# Nanobody substitutions against a DUF779 domain-containing protein

The target was a DUF779 domain-containing protein from Bacillota, and the sequence used may be just one domain of it. The binder was a 123-residue nanobody (VHH). All structures and outcomes here were predicted by a model, and experiments might show something different.

Target sequence: MNNVVNFKMILEINQLLKQNNIEYSIHGVGGCTCCGLELRQEGKSYPTDKILEVINGYLKNHWIYVQENKYQPGFLTIHSKFDKNP

Starting nanobody: QVQLVETGGGLVQAGGSLRLSCVASGGTVSIDTMGWFRQAPGKERDFVAGINWDDGSTYYQDSVKGRFTISRDNAKNTVYLQMNSLKPEDTAVYYCKADLYDKYRGTPGDSVWGRGTLVTVSS

This is the structural model for those sequences.
Amino acid sequence: MNNVVNFKMILEINQLLKQNNIEYSIHGVGGCTCCGLELRQEGKSYPTDKILEVINGYLKNHWIYVQENKYQPGFLTIHSKFDKNP
Amino acid sequence: QVQLVETGGGLVQAGGSLRLSCVASGGTVSIDTMGWFRQAPGKERDFVAGINWDDGSTYYQDSVKGRFTISRDNAKNTVYLQMNSLKPEDTAVYYCKADLYDKYRGTPGDSVWGRGTLVTVSS
């Protein structure tokens, strides 16, 4: 069970964003894949909900998903579909 | 206000089978993922099995692979857990969980839990 977005996954997600003509990229915060992800705008503005839909479509096969932190725009928190907490 | 209701628990002899059902009701919300967890006396709640609602892909805890099968009926907003070859260590309260999709955020949002159904496996 993997609830971390590793560097291979980051590369594959960024290629998927490029393939979808989404001029954004994701990066590990502080050089670590366990602390969350930075969503960085590289070009034209694009709706965040649509960007996350593409990213979470990729992550579905890994049983995790990301959400944008409501207090820190551009910061994505990583969540497991196996979270047992109510 | 989505509610989850589990049914199908009970007392069964080791080697027997049970089928659990979980019905989601109380709205038109989109389900992203449903799954089963269990909590044995004195232990933490643990993942058992999950199913992605859109494509039906499944994932199982190693200890139940080959014995348990999760399935869904999208028309009834229902997930099932077929439990075969039951062992005393499968004794637990079984909980249904649904992760609800938030189309405005493009991500799963809230999770909902059922109240649980007790499964007791005697030797």
């Amino acid at each position: 069970m993997n609830n971390v977005v590793n560097f291979k996954m980051i590369l594959e997600i960024n290629q998927l964003l490029k393939q979808n003509n989404i001029e954004y990229s994701i990066h590990g915060v502080g050089g670590c894949t366990c602390c969350g992800l930075e969503l960085r705008q590289e070009g034209k503005s694009y709706p965040t909900d649509k960007i996350l839909e593409v990213i979470n479509g990729y992550l579905k096969n890994h049983w995790i998903y990301v959400q944008e932190n409501k207090y820190q725009p551009g910061f994505l928190t990583i969540h497991s579909k196996f979270d047992k907490n109510p | 206000q989505v509610q989850l209701v589990e049914t199908g628990g009970g007392l069964v002899q080791a080697g027997g089978s049970l089928r659990l059902s979980c019905v989601a009701s109380g709205g038109t919300v989109s389900i992203d993922t449903m799954g089963w967890f269990r909590q044995a006396p004195g232990k933490e709640r643990d993942f058992v099995a999950g199913i992605n609602w859109d494509d039906g892909s499944t994932y199982y805890q190693d200890s139940v692979k080959g014995r348990f099968t999760i399935s869904r009926d999208n028309a009834k907003n229902t997930v099932y857990l077929q439990m075969n070859s039951l062992k005393p260590e499968d004794t637990a309260v079984y909980y249904c969980k649904a992760d609800l999709y938030d189309k405005y955020r493009g991500t799963p949002g809230d999770s909902v839990w059922g109240r649980g159904t007790l499964v007791t496996v005697s030797s």

Numbering is sequential along each chain rather than by an antibody scheme. The site on the target spanned a helical face from Asp49 to Lys60, the loop residue Trp63, a strand from Tyr65 to Gln67, and the tail from Lys81 to Pro86. The nanobody's CDR1 lay by Lys81, CDR2 by Lys60 and Trp63, and CDR3 along the helix and strand, while its framework met the tail.

Each step changed the nanobody and was compared with the working design, the best one up to that point.

## CDR2 at Lys60 and CDR3 along the strand

The first step combined Asn52Asp in CDR2 with Gly109Thr in CDR3, and it ranked far worse. Asn52 had rested against target Lys60 and Trp63 and hydrogen-bonded to Lys81, whereas Gly109 only brushed the strand. The variant could not be placed reliably on the target, so its contacts were unknown. The starting design stayed.

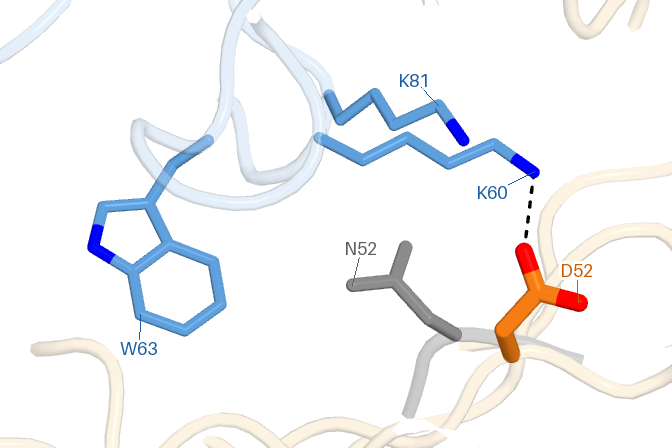
Asn52Asp near target Lys60, Trp63 and Lys81, with the old side chain gray, the new one orange and target residues blue. These views use one predicted model apiece and draw its polar contacts as dashes; the text goes by what most predictions agree on, which may be fewer bonds.

Asn52Asp was next paired with Tyr104Asp in CDR3, and this too was predicted to be very harmful. Tyr104 had only grazed target Asp49, and again no dependable complex emerged. The shared Asp52 was the likelier cause, perhaps because it added negative charge beside the binder's Asp54 and Asp55, but it was never tested alone.

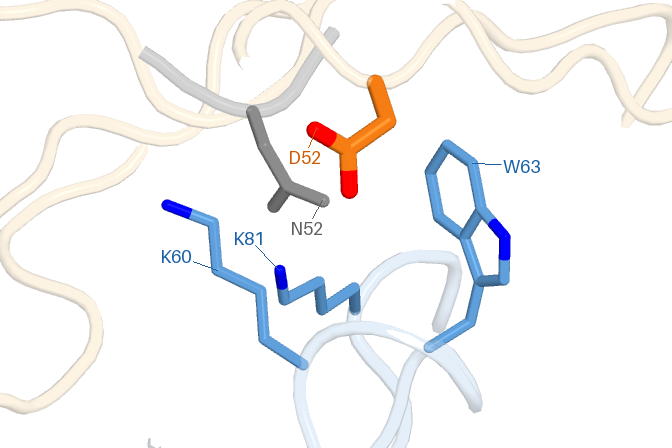
Asn52Asp with target Lys60, Trp63 and Lys81.

With Pro108Ile in CDR3, the modelled interface improved greatly, and this became the working design. Isoleucine kept proline's contact with target Tyr65 and its backbone hydrogen bond to Gln67, and also reached Lys81, although binder Arg105 drew away from Gln67. A larger hydrophobic side chain plausibly covered the tyrosine ring better.

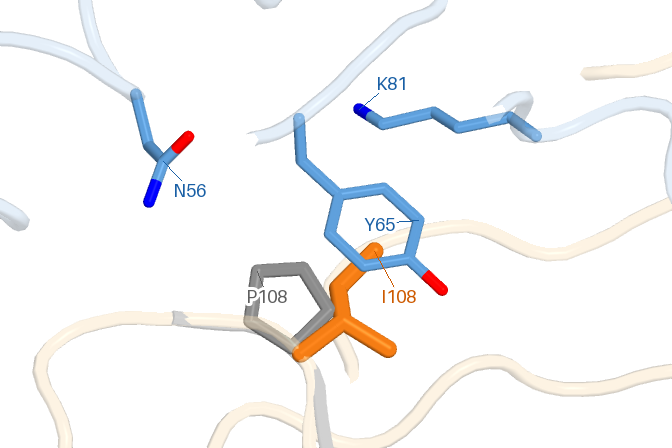
Pro108Ile with target Asn56, Tyr65 and Lys81.

Asp54Glu in CDR2 with Gly106Leu in CDR3 was far inferior by the score and was dropped. Asp54 had formed a salt bridge with target Lys60, and the backbone of Gly106 had hydrogen-bonded to Glu53 and Asn56. No trustworthy arrangement was found for the variant. Glycine lets a loop lie close to a helix, so leucine may have lacked room, though the longer acid could also have contributed.

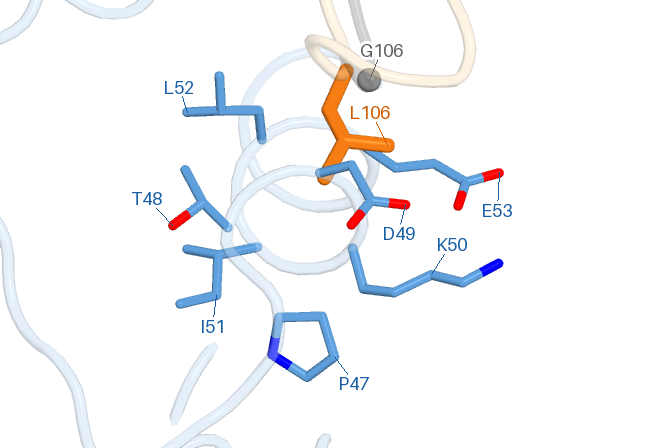
Gly106Leu, with the variant laid onto the earlier design's pose, beside target residues Pro47 to Glu53.

Predicted affinity was also much lower for Thr33Trp in CDR1 with Thr107Leu in CDR3, and neither was kept. Thr33 had hydrogen-bonded to target Lys81, and Thr107 to Asn56 and the backbone of Val66. Both replacements added bulk and removed a hydroxyl. Either might explain why the model could not settle on a complex.

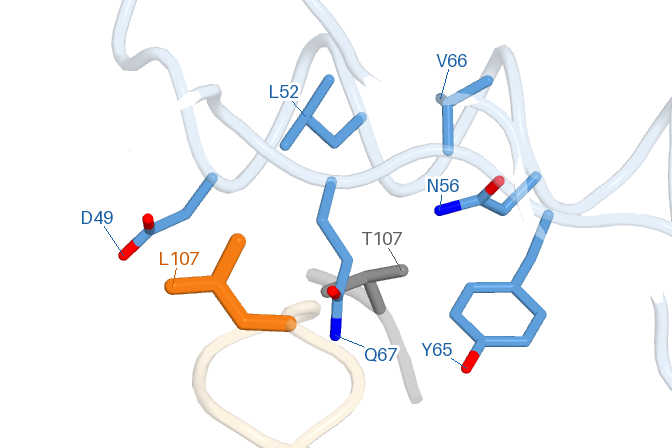
Thr107Leu among target Leu52, Asn56, Tyr65, Val66 and Gln67.

## Around Lys60, Lys81 and the helix

Asn52Gln with Tyr104Gly ranked better, and both were carried forward. Glutamine kept asparagine's contacts with target Lys60 and Trp63, including a hydrogen bond to the Lys60 backbone, and traded the bond to Lys81 for one to the Lys60 side chain. Position 104 stayed at the fringe near target Asp49, and binder Ile108 lost touch with Lys81. The longer amide or a more flexible CDR3 could each have helped.

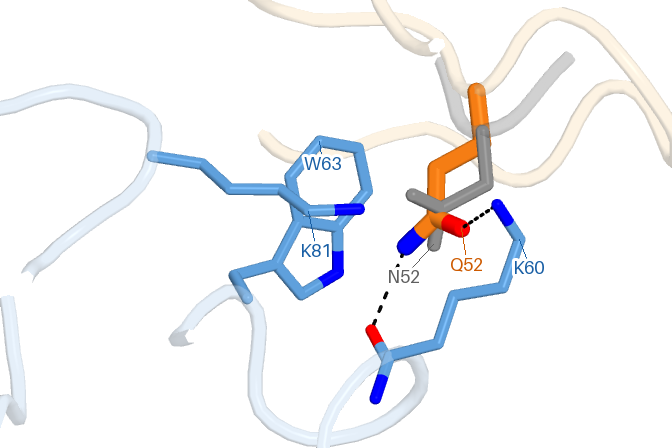
Asn52Gln with target Lys60, Trp63 and Lys81.

Lys103Asn in CDR3 was predicted to be harmful and was left out. Both residues made only marginal contact with target Asp49, so the contacts did not explain the loss. A longer-range attraction between the lysine and the acidic helix was one possibility.

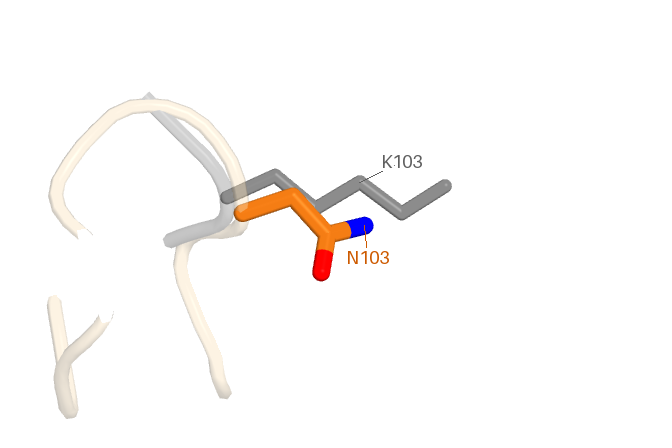
Lys103Asn, with no target residue close enough to be drawn.

The modelled interface deteriorated sharply with Asp32Tyr in CDR1. In the working design, Asp32 formed salt bridges with target Lys60 and Lys81, and the variant had no reliable placement. This single substitution suggested that a small acid suited the space between the lysines much better than a bulky neutral ring. Asp32 was retained.

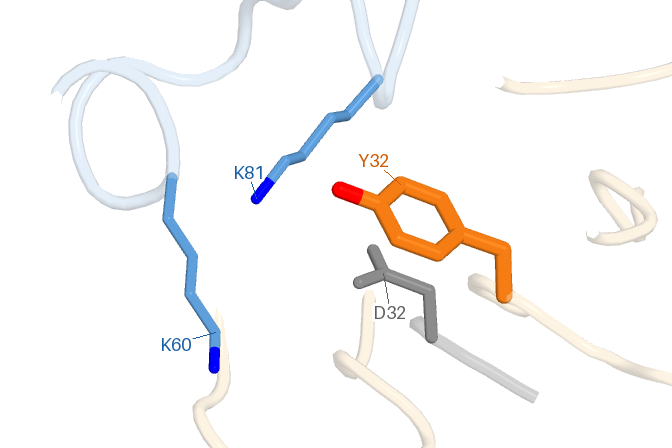
Asp32Tyr with target Lys60 and Lys81.

Asp99Leu and Tyr101Trp, both in CDR3, together gave a higher predicted affinity and entered the working design. The old residues had hardly reached the target. Leu99 now lay against target Lys81, and Trp101 against Glu53 and Asn56, while binder Phe47 lost a contact with target Met1. The gain probably came from burying more surface, since even charged side chains have hydrocarbon stems that can be covered.

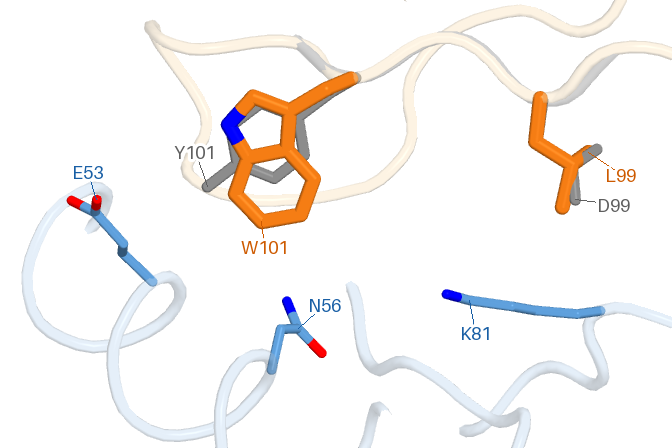
Tyr101Trp and Asp99Leu with target Glu53, Asn56 and Lys81.

Asp55Asn in CDR2 was predicted to be harmless, but offered no gain and was not adopted. The salt bridge to target Lys60 gave way to faint contact with Lys60 and Asn61. That bridge appeared dispensable, perhaps because binder Asp54 was already serving the same lysine.

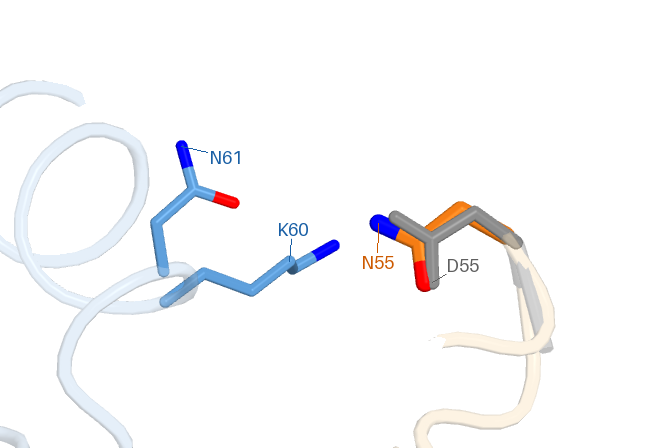
Asp55Asn with target Lys60 and Asn61.

## CDR3 at the helix and CDR2 at Trp63

Trp101Leu with Arg105His in CDR3 was inferior by the score and was set aside. Leu101 made no lasting contact where tryptophan had covered target Glu53 and Asn56, and binder Gly106 lost its backbone hydrogen bonds to those residues. His105, replacing a peripheral arginine, hydrogen-bonded to target Asp49. This and other new contacts, including a salt bridge from binder Asp46 to target Lys84, apparently did not offset the losses along the helix.

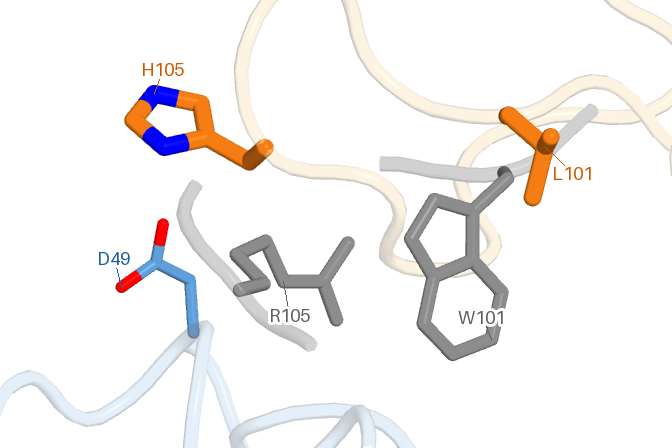
Arg105His and Trp101Leu near target Asp49, with the old binder laid onto the new pose.

Gln52Leu with Leu99Asp ranked about the same, so the working design stood. The binder's Leu52 lost the hydrogen bond to the target Lys60 backbone but lay against Lys60, Asn61 and Trp63. Asp99 fell back from Lys81. Elsewhere, binder Asp32 gained a salt bridge to Lys60 as Asp55 lost one. The result hinted that Trp101 mattered more than Leu99, although compensating changes could have masked a cost.

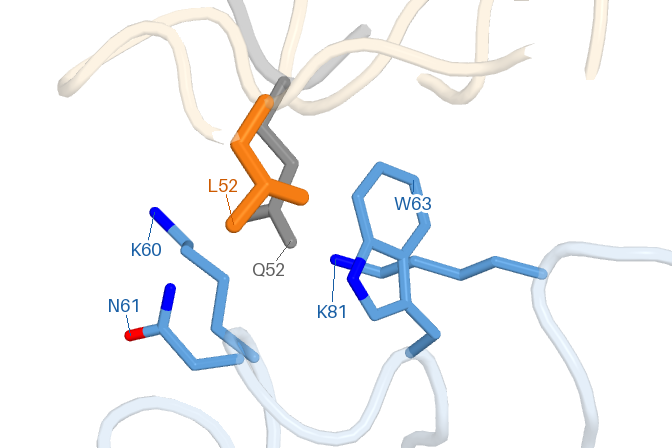
Gln52Leu with target Lys60, Asn61, Trp63 and Lys81.

Ser57Phe in CDR2 with Gly104Asp left predicted affinity essentially unchanged, and neither was taken up. Phenylalanine settled against target Asn61 and Trp63, where serine had made little contact, while binder Asp54 lost its close fit against Lys60. Asp104 remained peripheral near target Asp49. Its tolerance here strengthened the suspicion that Asp52 had caused the second step's loss.

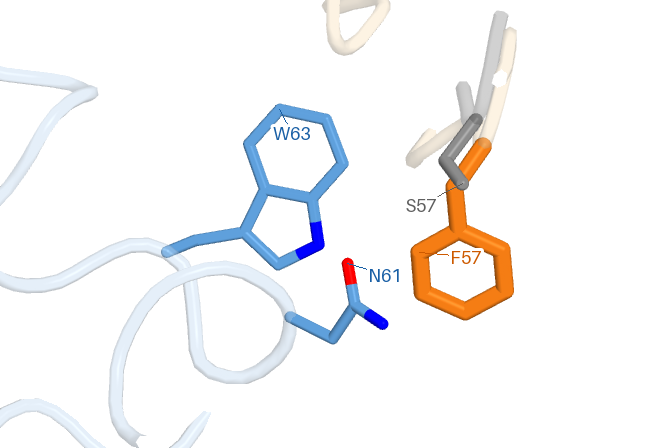
Ser57Phe with target Asn61 and Trp63.

Gly104His with Thr107Phe was predicted to be very harmful and was rejected. His104 had no steady partner. Phe107 touched target Leu52 and Gln67 but could not make threonine's hydrogen bonds to Asn56 and the Val66 backbone. Binder Trp101 and Gly106 also lost hold of Asn56, suggesting that the ring had displaced the neighbouring loop.

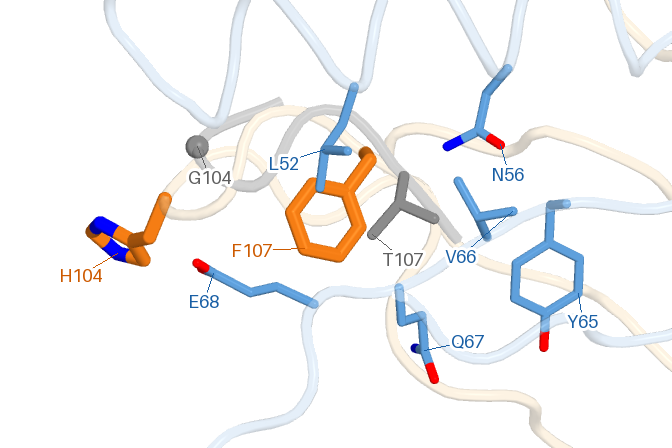
Thr107Phe and Gly104His, shown with target Leu52, Asn56, Val66 and Gln67.

Gly50Leu with Ser57Phe, both in CDR2, was on a par with the working design and did not replace it. Leu50 reached target Trp63, Lys81 and Phe82, where glycine had only skimmed Trp63, but this time Phe57 stayed marginal. Binder Trp101 lost contact with target Glu53, and binder Glu44 fitted less closely against target Lys84. These losses may have cancelled the added hydrophobic contact.

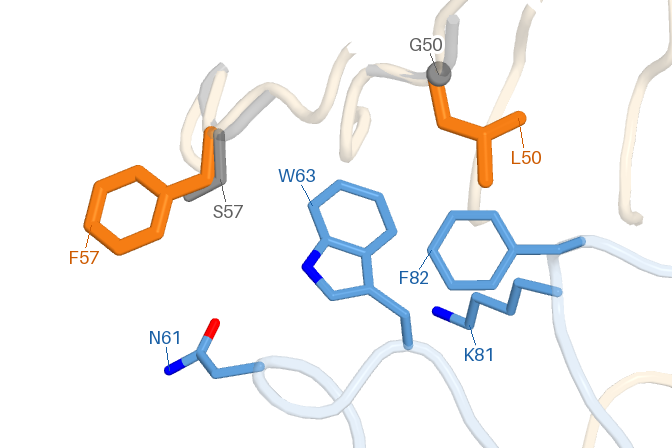
Gly50Leu and Ser57Phe with target Asn61, Trp63, Lys81 and Phe82.

## The strand and the Lys60–Trp63 patch

Ile108Thr ranked worse, and isoleucine stayed. Threonine still touched target Tyr65 and kept the backbone hydrogen bond to Gln67, but binder Trp101 came away from target Glu53 and Asn56. Together with the earlier proline, this suggested that a larger nonpolar side chain here helped seat CDR3 as a whole.

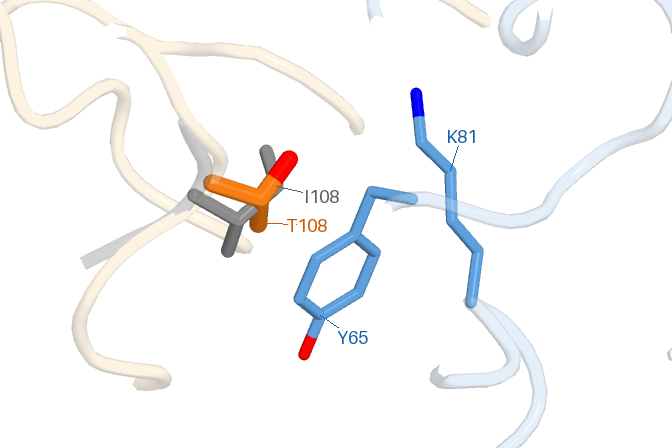
Ile108Thr with target Tyr65 and Lys81.

With Arg105His and Thr107Trp, the modelled interface deteriorated badly, and the pair was discarded. His105 found no stable contact this time. Trp107 leaned on target Leu52 and Glu53, giving up the hydrogen bonds to Asn56 and Val66, and binder Trp101 and Gly106 again lost Asn56. Every bulky replacement of Thr107 had fared badly, pointing to a need for its small size and hydroxyl, although each came with another substitution.

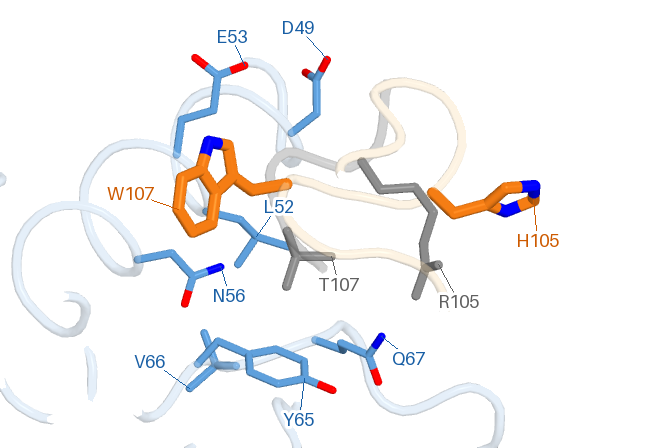
Thr107Trp and Arg105His, shown with target Leu52, Glu53, Asn56, Val66 and Gln67.

Thr33Trp with Gln52Ile had a much lower predicted affinity and was not kept. Trp33 contacted target Trp63 and Lys81 but lost the hydrogen bond to Lys81. Ile52 stayed against Lys60 and Trp63 without the backbone hydrogen bond, and binder Asp55 lost its salt bridge. Because leucine had been tolerated at 52 and Trp33 had appeared in an earlier large loss, tryptophan was the likelier cause, though isoleucine's branching could also have mattered.

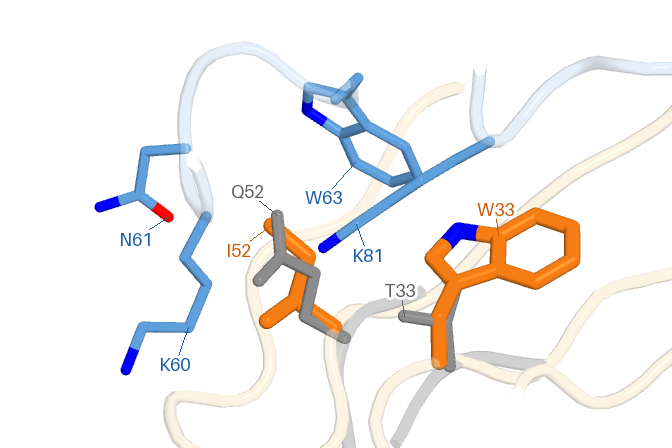
Gln52Ile and Thr33Trp with target Lys60, Asn61, Trp63 and Lys81.

Gln52Ser with Asp54Pro was predicted to be harmless, and the working design stayed as it was. Ser52 touched only target Trp63, Pro54 had no lasting contact, and the salt bridges from binder positions 54 and 55 to Lys60 disappeared. Binder Thr33 also left Lys81, while Phe47 and Ser57 gained contacts with target Met1 and Trp63. The contacts did not readily explain so small an effect. Asp54's apparent dispensability did make Gly106Leu the more probable cause of the fourth step's loss.

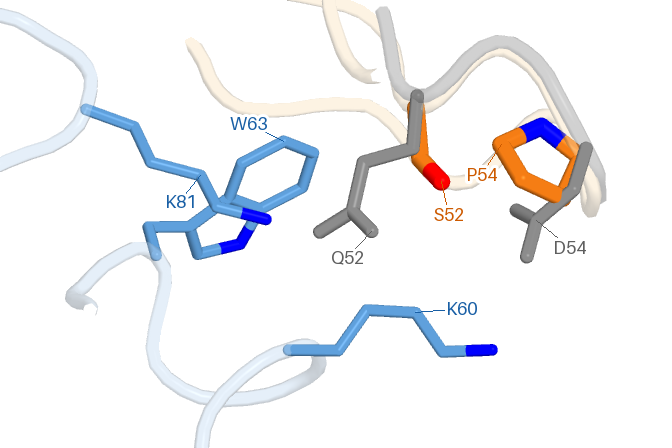
Gln52Ser and Asp54Pro with target Lys60, Trp63 and Lys81.

## The whole interface

The best design carried Asn52Gln, Asp99Leu, Tyr101Trp, Tyr104Gly and Pro108Ile. It ranked far better than the start, and its interface was predicted with confidence.

Final nanobody: QVQLVETGGGLVQAGGSLRLSCVASGGTVSIDTMGWFRQAPGKERDFVAGIQWDDGSTYYQDSVKGRFTISRDNAKNTVYLQMNSLKPEDTAVYYCKALLWDKGRGTIGDSVWGRGTLVTVSS

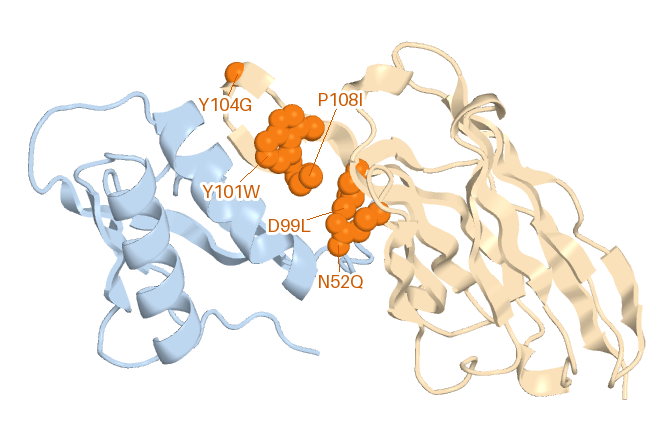
The final complex, with the target pale blue, the binder pale orange and side chains that differ from the start as orange spheres.

The predictions favored a CDR3 fitted closely to the target's helix and strand. The clearest preference was for a sizeable hydrophobic residue, isoleucine, at binder position 108 against target Tyr65. Paired substitutions also pointed to tryptophan at 101 over target Glu53 and Asn56, glycine at 106 for close backbone bonding, and threonine at 107 to hydrogen-bond with Asn56 and Val66. Lysine was preferred to asparagine at 103, despite little direct contact.

Near target Lys81, the predictions favored aspartate at binder position 32 and probably a small residue such as threonine at 33. CDR2 was more permissive: position 52 accepted glutamine, leucine or serine in the combinations tried, and the acids at 54 and 55 appeared optional. Binder Phe37, Glu44, Phe47, Tyr59, Lys97 and Trp113 held the target's tail throughout the starting and final models, but were never varied.

The changes to avoid, by these predictions, were tyrosine at 32, threonine at 108 and, less certainly, aspartate at 52 or bulky side chains at 33, 106 and 107. New contacts did not pay off when they came at the expense of CDR3's hold on target Glu53 and Asn56.